Mutating an antibody Fv against a Streptomyces PASTA domain-containing protein

The target was a PASTA domain-containing protein from Streptomyces, possibly a single domain of it.

Target sequence: MLNGSKFKISFAGLDLDFAQRLLLKSRLELGTVSKEDCGKDGKPGSVIAVDPHSPKTVSIGDTINLTLCAG

Starting Fv, numbered sequentially along each chain: VH: QVHLEESGGGLVKPGGSLRLSCVASGFTFSDYDMSWIRQAPGKGLEWLSYIDEESEVISNADSMKGRFTISRDNARSSLYLQVHSLRVEDTAVYYCARVDWVLGGIDPALDHWGQGTLVTVSS VL: QSALTQPPSASGTPGQRVTISCSGSSSDLEGAGVHWYQQLPGTAPKLLIYSNYRRPSGVPDRFSGSRSGTSASLAISGLRSEDEADYYCAAFENLLNAFVFGTGTKVTVL

Predicted structure:
């Protein structure tokens, strides 16, 4: 596990369940979960945005807000 | 337009050293993570190293075996790969590439590549 | 060291549809989109498909991508002679903060 280290993390294509598992493995906290319209090509329920993750690095204990595809 | 130009390759003997450079233009270099990739003649792409915009996250492939050091100079819009203790199997074209965290920052992709610089390690 | 698995070659005649598979472990592809790169002979790789199925501006819609679990696929419909190239899949591995490339597929137009 990264002890005090900064790292990069990708949530692309995950649904909420898998995103929460990844947050747990990475020792990150889930913040807010919201939904936004994601057009024809989006898969409902998938992560389409993360805040305040990118382009910045994250550290253990950071809170990550997720935006899911509503459809 | 995004442009990346590698330099510093050439012919070296086994055991030698080189410093590869990549000069960026057409974008704000300090906003992007960067990576080095190589391709031996007739072989596939091999990722080597990753550096974030502030040099706080650095990752290296096991194949580098501690012989390669990535660094960047944001003031000069330049990326570097210092290569030591070169071996014949390090013969390859070395590419620099920009990492763009697409989809609003959730998915990293190597979206722009330079044309490469050739390193030949031969007696 | 680890690589995503691709077939070494694929071929078709002009106008046909060619598909290229890309598979990895769950740890290779957890949380990462699969990207595809086209490398024309003698040139640098070019991003062809990103995030499983999205096309950068300028890439013809006869190139398409899909993903199911730890498997991804690139399809080339309406195959043309200029599509003869090497194709690589790639993904970012979260636990390693590292990119991993596929083994590469040479597409030949017969």
């Amino acid at each position: 596990m990264l002890n005090g280290s900064k790292f990069k993390i990708s949530f692309a294509g995950l649904d909420l369940d898998f995103a929460q598992r990844l947050l747990l493995k990475s020792r990150l906290e889930l913040g807010t979960v919201s939904k936004e319209d994601c057009g024809k090509d989006g898969k409902p329920g998938s992560v389409i945005a993360v805040d305040p993750h990118s382009p910045k690095t994250v550290s253990i204990g950071d809170t990550i807000n997720l935006t899911l595809c509503a459809g | 337009q995004v442009h990346l130009e590698e330099s510093g390759g050439g012919l070296v003997k086994p055991g030698g050293s080189l410093r590869l450079s990549c000069v960026a233009s057409g974008f704000t270099f300090s906003d992007y993570d960067m990576s080095w990739i190589r391709q031996a003649p007739g072989k596939g792409l091999e990722w080597l190293s990753y550096i974030d915009e502030e040099s706080e996250v650095i990752s290296n492939a096991d194949s580098m075996k501690g012989r390669f050091t990535i660094s960047r100079d944001n003031a000069r819009s330049s990326l570097y790969l210092q290569v030591h203790s070169l071996r014949v199997e390090d013969t390859a074209v070395y590419y620099c590439a920009r990492v763009d965290w697409v989809l609003g920052g959730i998915d990293p992709a190597l979206d722009h590549w330079g044309q490469g610089t050739l390193v030949t390690v031969s007696s | 060291q680890s690589a995503l698995t691709q077939p070494p070659s694929a071929s078709g005649t002009p106008g046909q549809r060619v598909t290229i598979s890309c598979s990895g472990s769950s740890s290779d592809l957890e949380g990462a989109g699969v990207h595809w790169y086209q490398q024309l002979p003698g040139t640098a790789p070019k991003l062809l498909i990103y995030s499983n199925y999205r096309r950068p501006s300028g890439v013809p819609d006869r190139f398409s991508g899909s993903r199911s679990g730890t498997s991804a696929s690139l399809a080339i419909s309406g195959l043309r002679s200029e599509d003869e190239a090497d194709y690589y899949c790639a993904a970012f591995e979260n636990l390693l903060n590292a990119f991993v490339f596929g083994t590469g597929t040479k597409v030949t137009v017969l």

All structures and outcomes here were computed by a prediction model, not measured, and real binding may differ.

The first candidate carried light-chain Gly33→Ala in CDR-L1, where the glycine only grazed the target's Ala12. It ranked higher than the starting design and became the template, the design on which further mutations were made. Ala33 packed against Ala12 and formed a main-chain hydrogen bond with it, while light-chain Gly31 lost its bond to the target's Ser10. The added methyl group probably filled a small gap, and alanine's more restricted backbone may have steadied the loop.

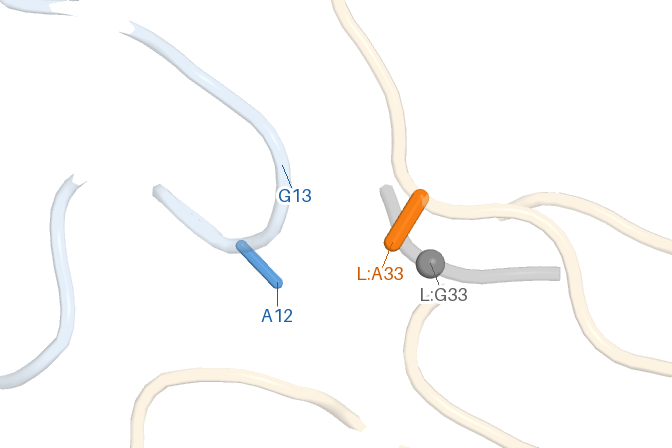
Light-chain Gly33→Ala beside the target's Ala12 and Gly13, with the old side chain gray, the new one orange and target residues blue. In every panel, a dashed line is a polar contact in that particular model; a bond that most other predictions lack is treated as absent in the text.

Next came heavy-chain Ile106→Leu in CDR-H3. The isoleucine's backbone hydrogen-bonded to the target's Ser10 and Ala12, and the residue lay against Ala12, Ile48, Ala49 and Val50. The modelled interaction got stronger, and leucine was carried forward. It kept those contacts and added a main-chain bond to the target's Phe11. Elsewhere, heavy-chain Tyr50 met the target's Lys8 and light-chain Tyr53 left its Asp41. Leucine is the same size as isoleucine but branches farther from the backbone, which may have let it cover this nonpolar patch with a better-placed main chain.

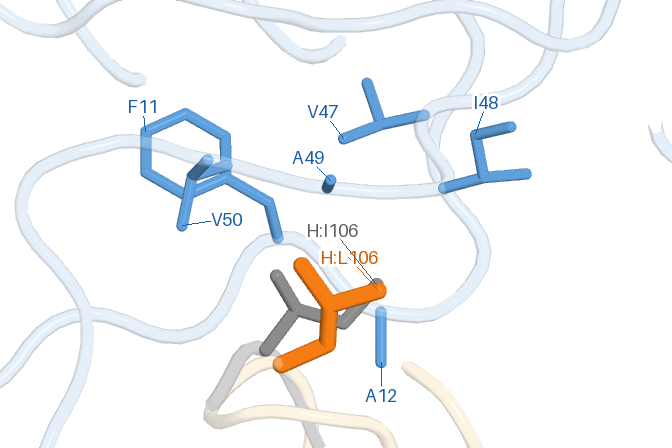
Heavy-chain Ile106→Leu with the target's Phe11, Ala12 and Val47 to Val50.

Light-chain Phe92→Trp enlarged a CDR-L3 ring that made only slight contact with the target's Lys8 and Ser10. The ranking was essentially unchanged, so the template kept phenylalanine. Tryptophan, whose ring NH can donate a hydrogen bond, bonded to the Lys8 backbone and rested on Ser10. Heavy-chain Asp107 also bonded to Ser10, and light-chain Asn97 shifted its packing from the target's Lys8 to Phe7. New contacts, then, did not guarantee a predicted gain.

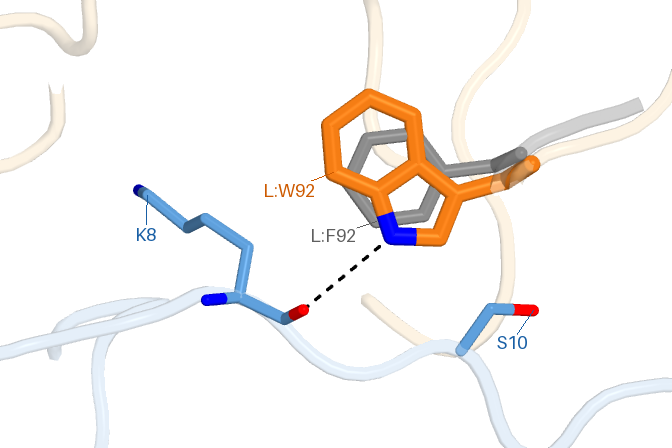
Light-chain Phe92→Trp near the target's Lys8 and Ser10.

In the same loop, light-chain Asn94→Tyr replaced a residue that sat against the target's Ile9, Ser10 and Leu22 and hydrogen-bonded to the Ser10 backbone. By the model, this candidate was far less likely to bind, and it was set aside. It had no reliable predicted pose from which to read contacts. A plausible inference is that the large ring could neither fit the asparagine's space nor reproduce its short-range bond.

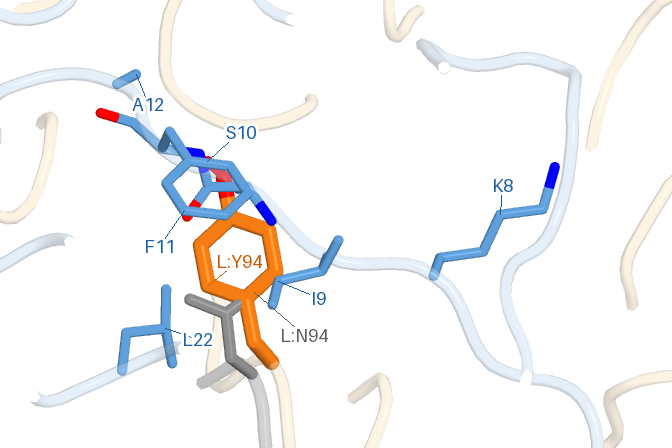
Light-chain Asn94→Tyr laid onto the template's pose, with the target's Lys8 to Ala12 and Leu22.

Heavy-chain Asp107→Lys reversed the charge of a CDR-H3 residue resting on the target's Ala12. The candidate ranked far lower, and aspartate stayed. The model could not place this Fv with confidence. The aspartate had no salt bridge to the target to lose, so the cause is uncertain: lysine may have been too long, or its charge may have disturbed the loop.

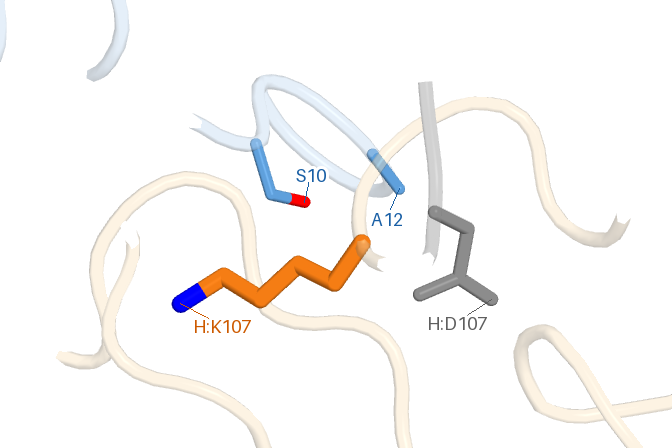
Heavy-chain Asp107→Lys laid onto the template's pose, beside the target's Ser10 and Ala12.

Heavy-chain Glu53→Gly removed a CDR-H2 side chain that formed a salt bridge with the target's Lys8. The modelled interaction was about as strong as before, and the template did not change. Glycine made no consistent contact with the target. The salt bridge was apparently dispensable, perhaps because heavy-chain Asp33 could also pair with Lys8, and because charge pairs exposed to water often contribute little.

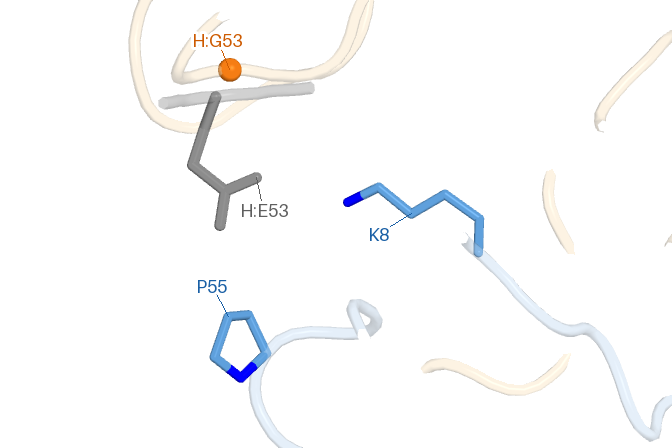
Heavy-chain Glu53→Gly with the target's Lys8 and Pro55.

Back in CDR-H3, heavy-chain Gly105→Ser added a small side chain where glycine just brushed the target's Ser54. The ranking fell steeply, and glycine was retained. No trustworthy pose emerged, and so light a contact does not explain the drop. Glycine can adopt backbone angles that other residues resist, and the loop may have needed that freedom to position its neighbour, Leu106.

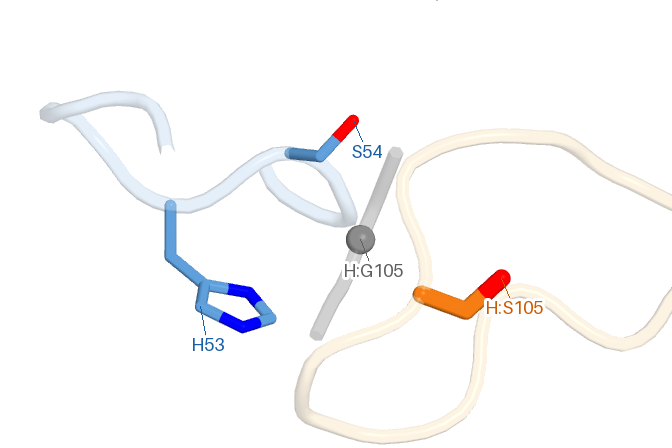
Heavy-chain Gly105→Ser near the target's His53 and Ser54.

One candidate combined heavy-chain Gly104→Asn / light-chain Phe92→Trp. Gly104 had been in marginal contact with the target's His53, as Phe92 had with its Lys8 and Ser10. The pair was more likely to bind, by the model, and both mutations entered the template. The backbone of Asn104 hydrogen-bonded to His53, and Trp92 lay on Ser10. Meanwhile heavy-chain Leu106 lost its bond to the target's Phe11, and light-chain Asn97 stopped packing against Lys8. Since Trp92 alone had been neutral, Asn104 probably contributed, but it was never tested alone and the gain may have required both.

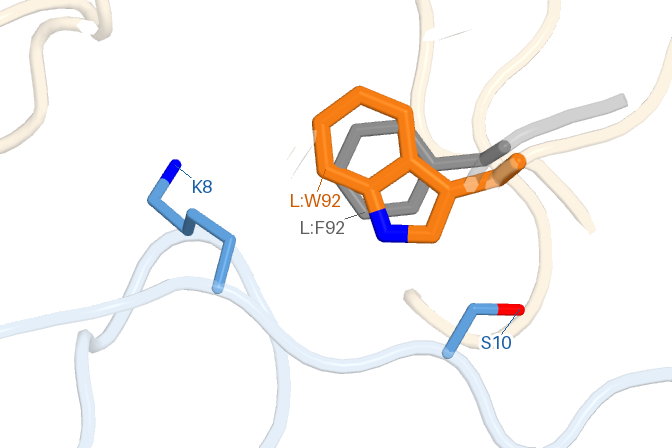
Light-chain Phe92→Trp, one of the paired mutations, with the target's Lys8 and Ser10.

Light-chain Asn97→Gln lengthened a CDR-L3 side chain whose remaining contact was a hydrogen bond to the backbone of the target's Lys8. This candidate ranked higher and took over as the template. Glutamine preserved the bond and also packed against the target's Leu2, Phe7 and Lys8. In the heavy chain, Leu106 regained its bond to Phe11, while Pro108 drew away from Ser10. The extra methylene seems to have reached nonpolar surface without sacrificing the amide's bond.

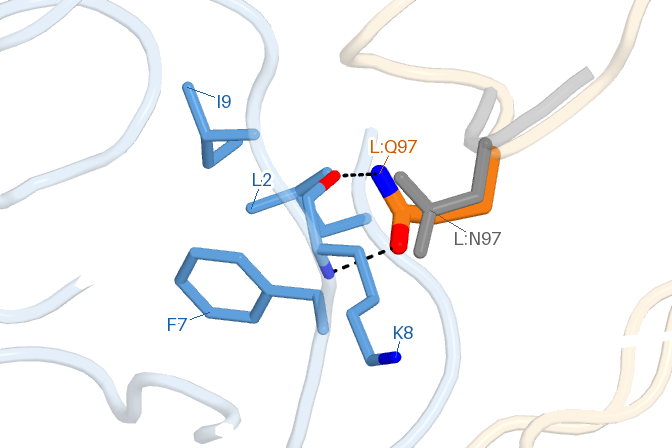
Light-chain Asn97→Gln among the target's Leu2, Phe7, Lys8 and Ile9.

Heavy-chain Trp101→His altered a CDR-H3 ring that spanned the target's Lys8, Ile9, Ser10 and Ser54. The modelled interaction became much weaker, so tryptophan remained. Histidine touched and hydrogen-bonded to Ser54 but no longer covered the strand from Lys8 to Ser10. Heavy-chain Tyr50 picked up contact with Lys8, and heavy-chain Leu106 lost its main-chain bond to the target's Ala12. A new polar bond was apparently poor compensation for the broad indole surface.

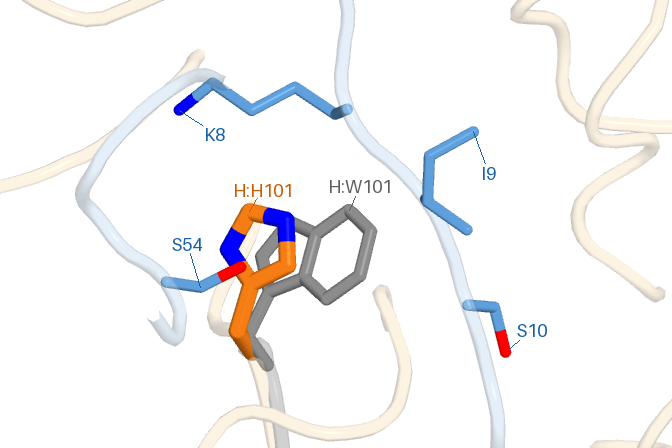
Heavy-chain Trp101→His with the target's Lys8, Ile9, Ser10 and Ser54.

Light-chain Asn94→Asp kept the shape of a residue that touched the target's Ile9 and Leu22 and bonded to its Ser10 backbone. The model judged the candidate less likely to bind, and it was not kept. Aspartate retained those contacts and also packed on Ser10, so contacts alone do not account for the loss. Burying a charge beside nonpolar residues is costly, and a carboxylate cannot donate hydrogen bonds as an amide can. With the tyrosine result, this suggests that the site prefers a compact, uncharged side chain.

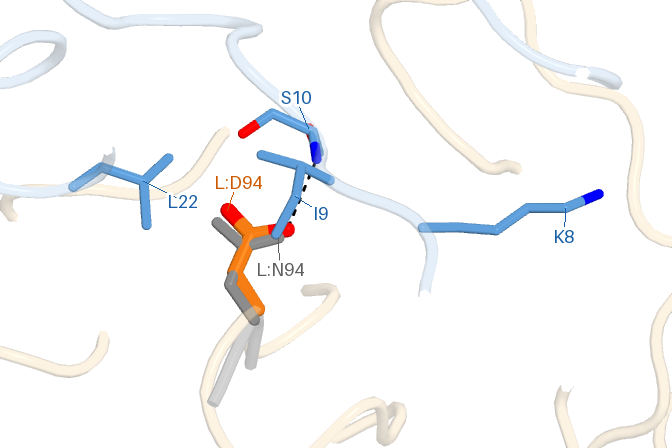
Light-chain Asn94→Asp with the target's Lys8, Ile9, Ser10 and Leu22.

Heavy-chain Leu106→Pro changed a residue that now bonded through its backbone to the target's Ser10, Phe11 and Ala12, and packed on Ala12 and the strand from Val47 to Val50. It ranked far below the template and was dropped. The model still drew the backbone bonds, but proline packed only on Ala12. Heavy-chain Val57 also lost the target's Lys6, and light-chain Leu95 lost its Lys25. Proline's short ring probably could not reach the nonpolar strand, and backbone bonds alone appeared insufficient.

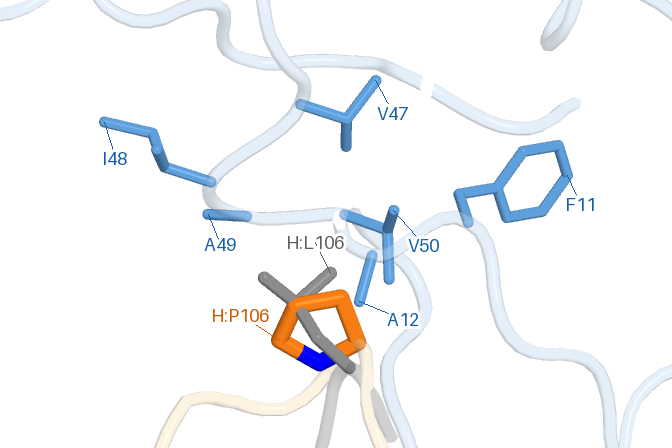
Heavy-chain Leu106→Pro with the target's Phe11, Ala12 and Val47 to Val50.

Light-chain Leu95→Trp enlarged a CDR-L3 residue lying against Lys25 in a helix of the target. The modelled interaction weakened, and leucine stayed. Tryptophan kept the Lys25 contact and reached the target's Met1 as well, so no lost contact explains the result. Chain ends are often mobile, and touching one may have offered too little to offset the extra bulk.

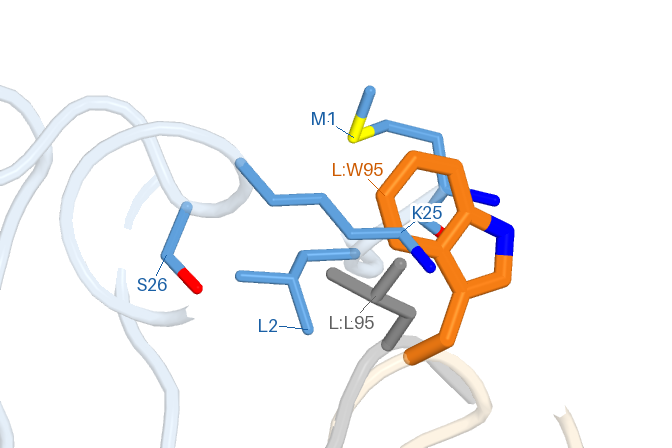
Light-chain Leu95→Trp near the target's Met1, Leu2, Lys25 and Ser26.

Heavy-chain Leu106→Phe put an aromatic ring in place of the leucine that joined the target's Ser10 to Ala12 segment with its Val47 to Val50 strand. This candidate was much less likely to bind, by the model, and the template stood. Phenylalanine packed on that strand and on Phe11 and Ala12, but its backbone hydrogen bonds were gone. The outcome complements proline's: here the packing survived, but the larger side chain probably held the main chain out of bonding position.

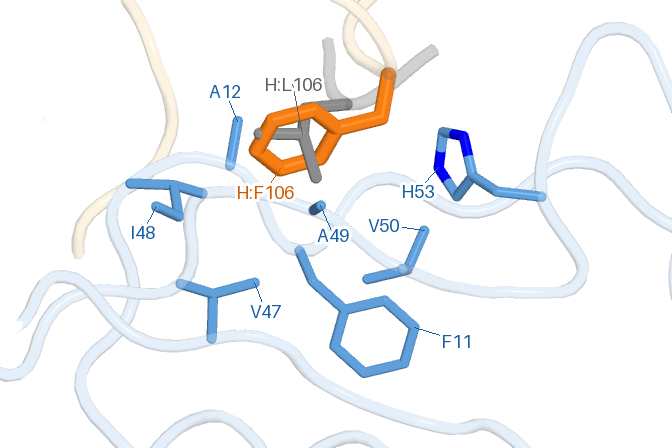
Heavy-chain Leu106→Phe with the target's Phe11, Ala12, Val47 to Val50 and His53.

Another candidate paired heavy-chain Leu106→Trp / light-chain Gln97→Met. Leu106 supplied the backbone bonds and nonpolar packing just described, while Gln97 bonded to the target's Lys8 backbone and lay against Leu2, Phe7 and Lys8. The ranking dropped sharply, and neither mutation was adopted. Trp106 touched the target's Ile48, Ala49, Val50 and His53 but made no backbone bonds. Met97, lacking an amide, only skimmed the target's Leu2, Asn3 and Lys8, and light-chain Leu95 lost contact with Lys25. The damage cannot be divided between the mutations, although tryptophan's lost bonds echo those of phenylalanine.

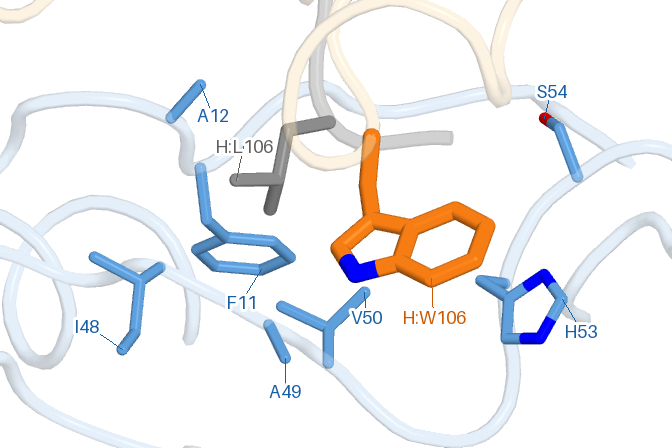
Heavy-chain Leu106→Trp, one of the paired mutations, with the target's Phe11, Ala12, Ile48 to Val50, His53 and Ser54.

The best design was therefore the template carrying heavy-chain Gly104→Asn / Ile106→Leu and light-chain Gly33→Ala / Phe92→Trp / Asn97→Gln. It ranked far higher than the starting design, with a confidently predicted interface.

Final sequence: VH: QVHLEESGGGLVKPGGSLRLSCVASGFTFSDYDMSWIRQAPGKGLEWLSYIDEESEVISNADSMKGRFTISRDNARSSLYLQVHSLRVEDTAVYYCARVDWVLNGLDPALDHWGQGTLVTVSS VL: QSALTQPPSASGTPGQRVTISCSGSSSDLEGAAVHWYQQLPGTAPKLLIYSNYRRPSGVPDRFSGSRSGTSASLAISGLRSEDEADYYCAAWENLLQAFVFGTGTKVTVL

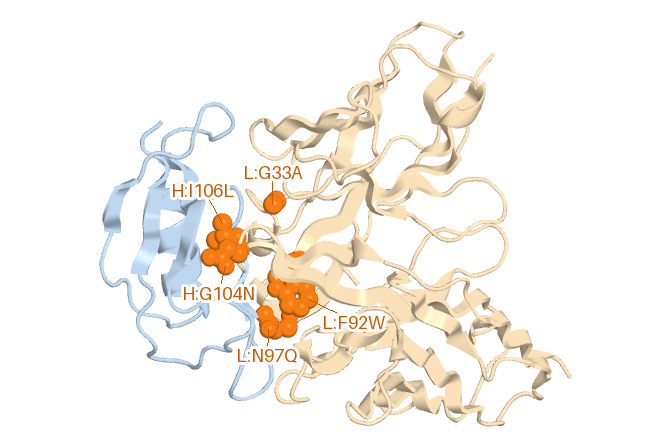
The whole final complex, with the target pale blue, the binder pale orange and the side chains that differ from the start as orange spheres.

For this target, the predictions favor a binder that hydrogen-bonds along the stretch from Lys8 to Ala12 while covering the nonpolar strand from Val47 to Val50. Heavy-chain position 106 does both, best with leucine among the residues tried, and heavy-chain position 101 needs the breadth of tryptophan across the target's Lys8 to Ser10. In the light chain, the model prefers a small alanine at 33 against the target's Ala12, and neutral amides that reach the target's backbone: asparagine at 94 and the longer glutamine at 97. Heavy-chain Asn104 and light-chain Trp92 are favored as a pair. Acidic heavy-chain residues meet the target's Lys6 and Lys8, though Glu53 appears optional.

The predictions favor keeping heavy-chain Gly105 and Asp107, where serine and lysine respectively were poorly tolerated. They also argue against proline or aromatic rings at heavy-chain 106, histidine at heavy-chain 101, bulk or negative charge at light-chain 94, and tryptophan at light-chain 95.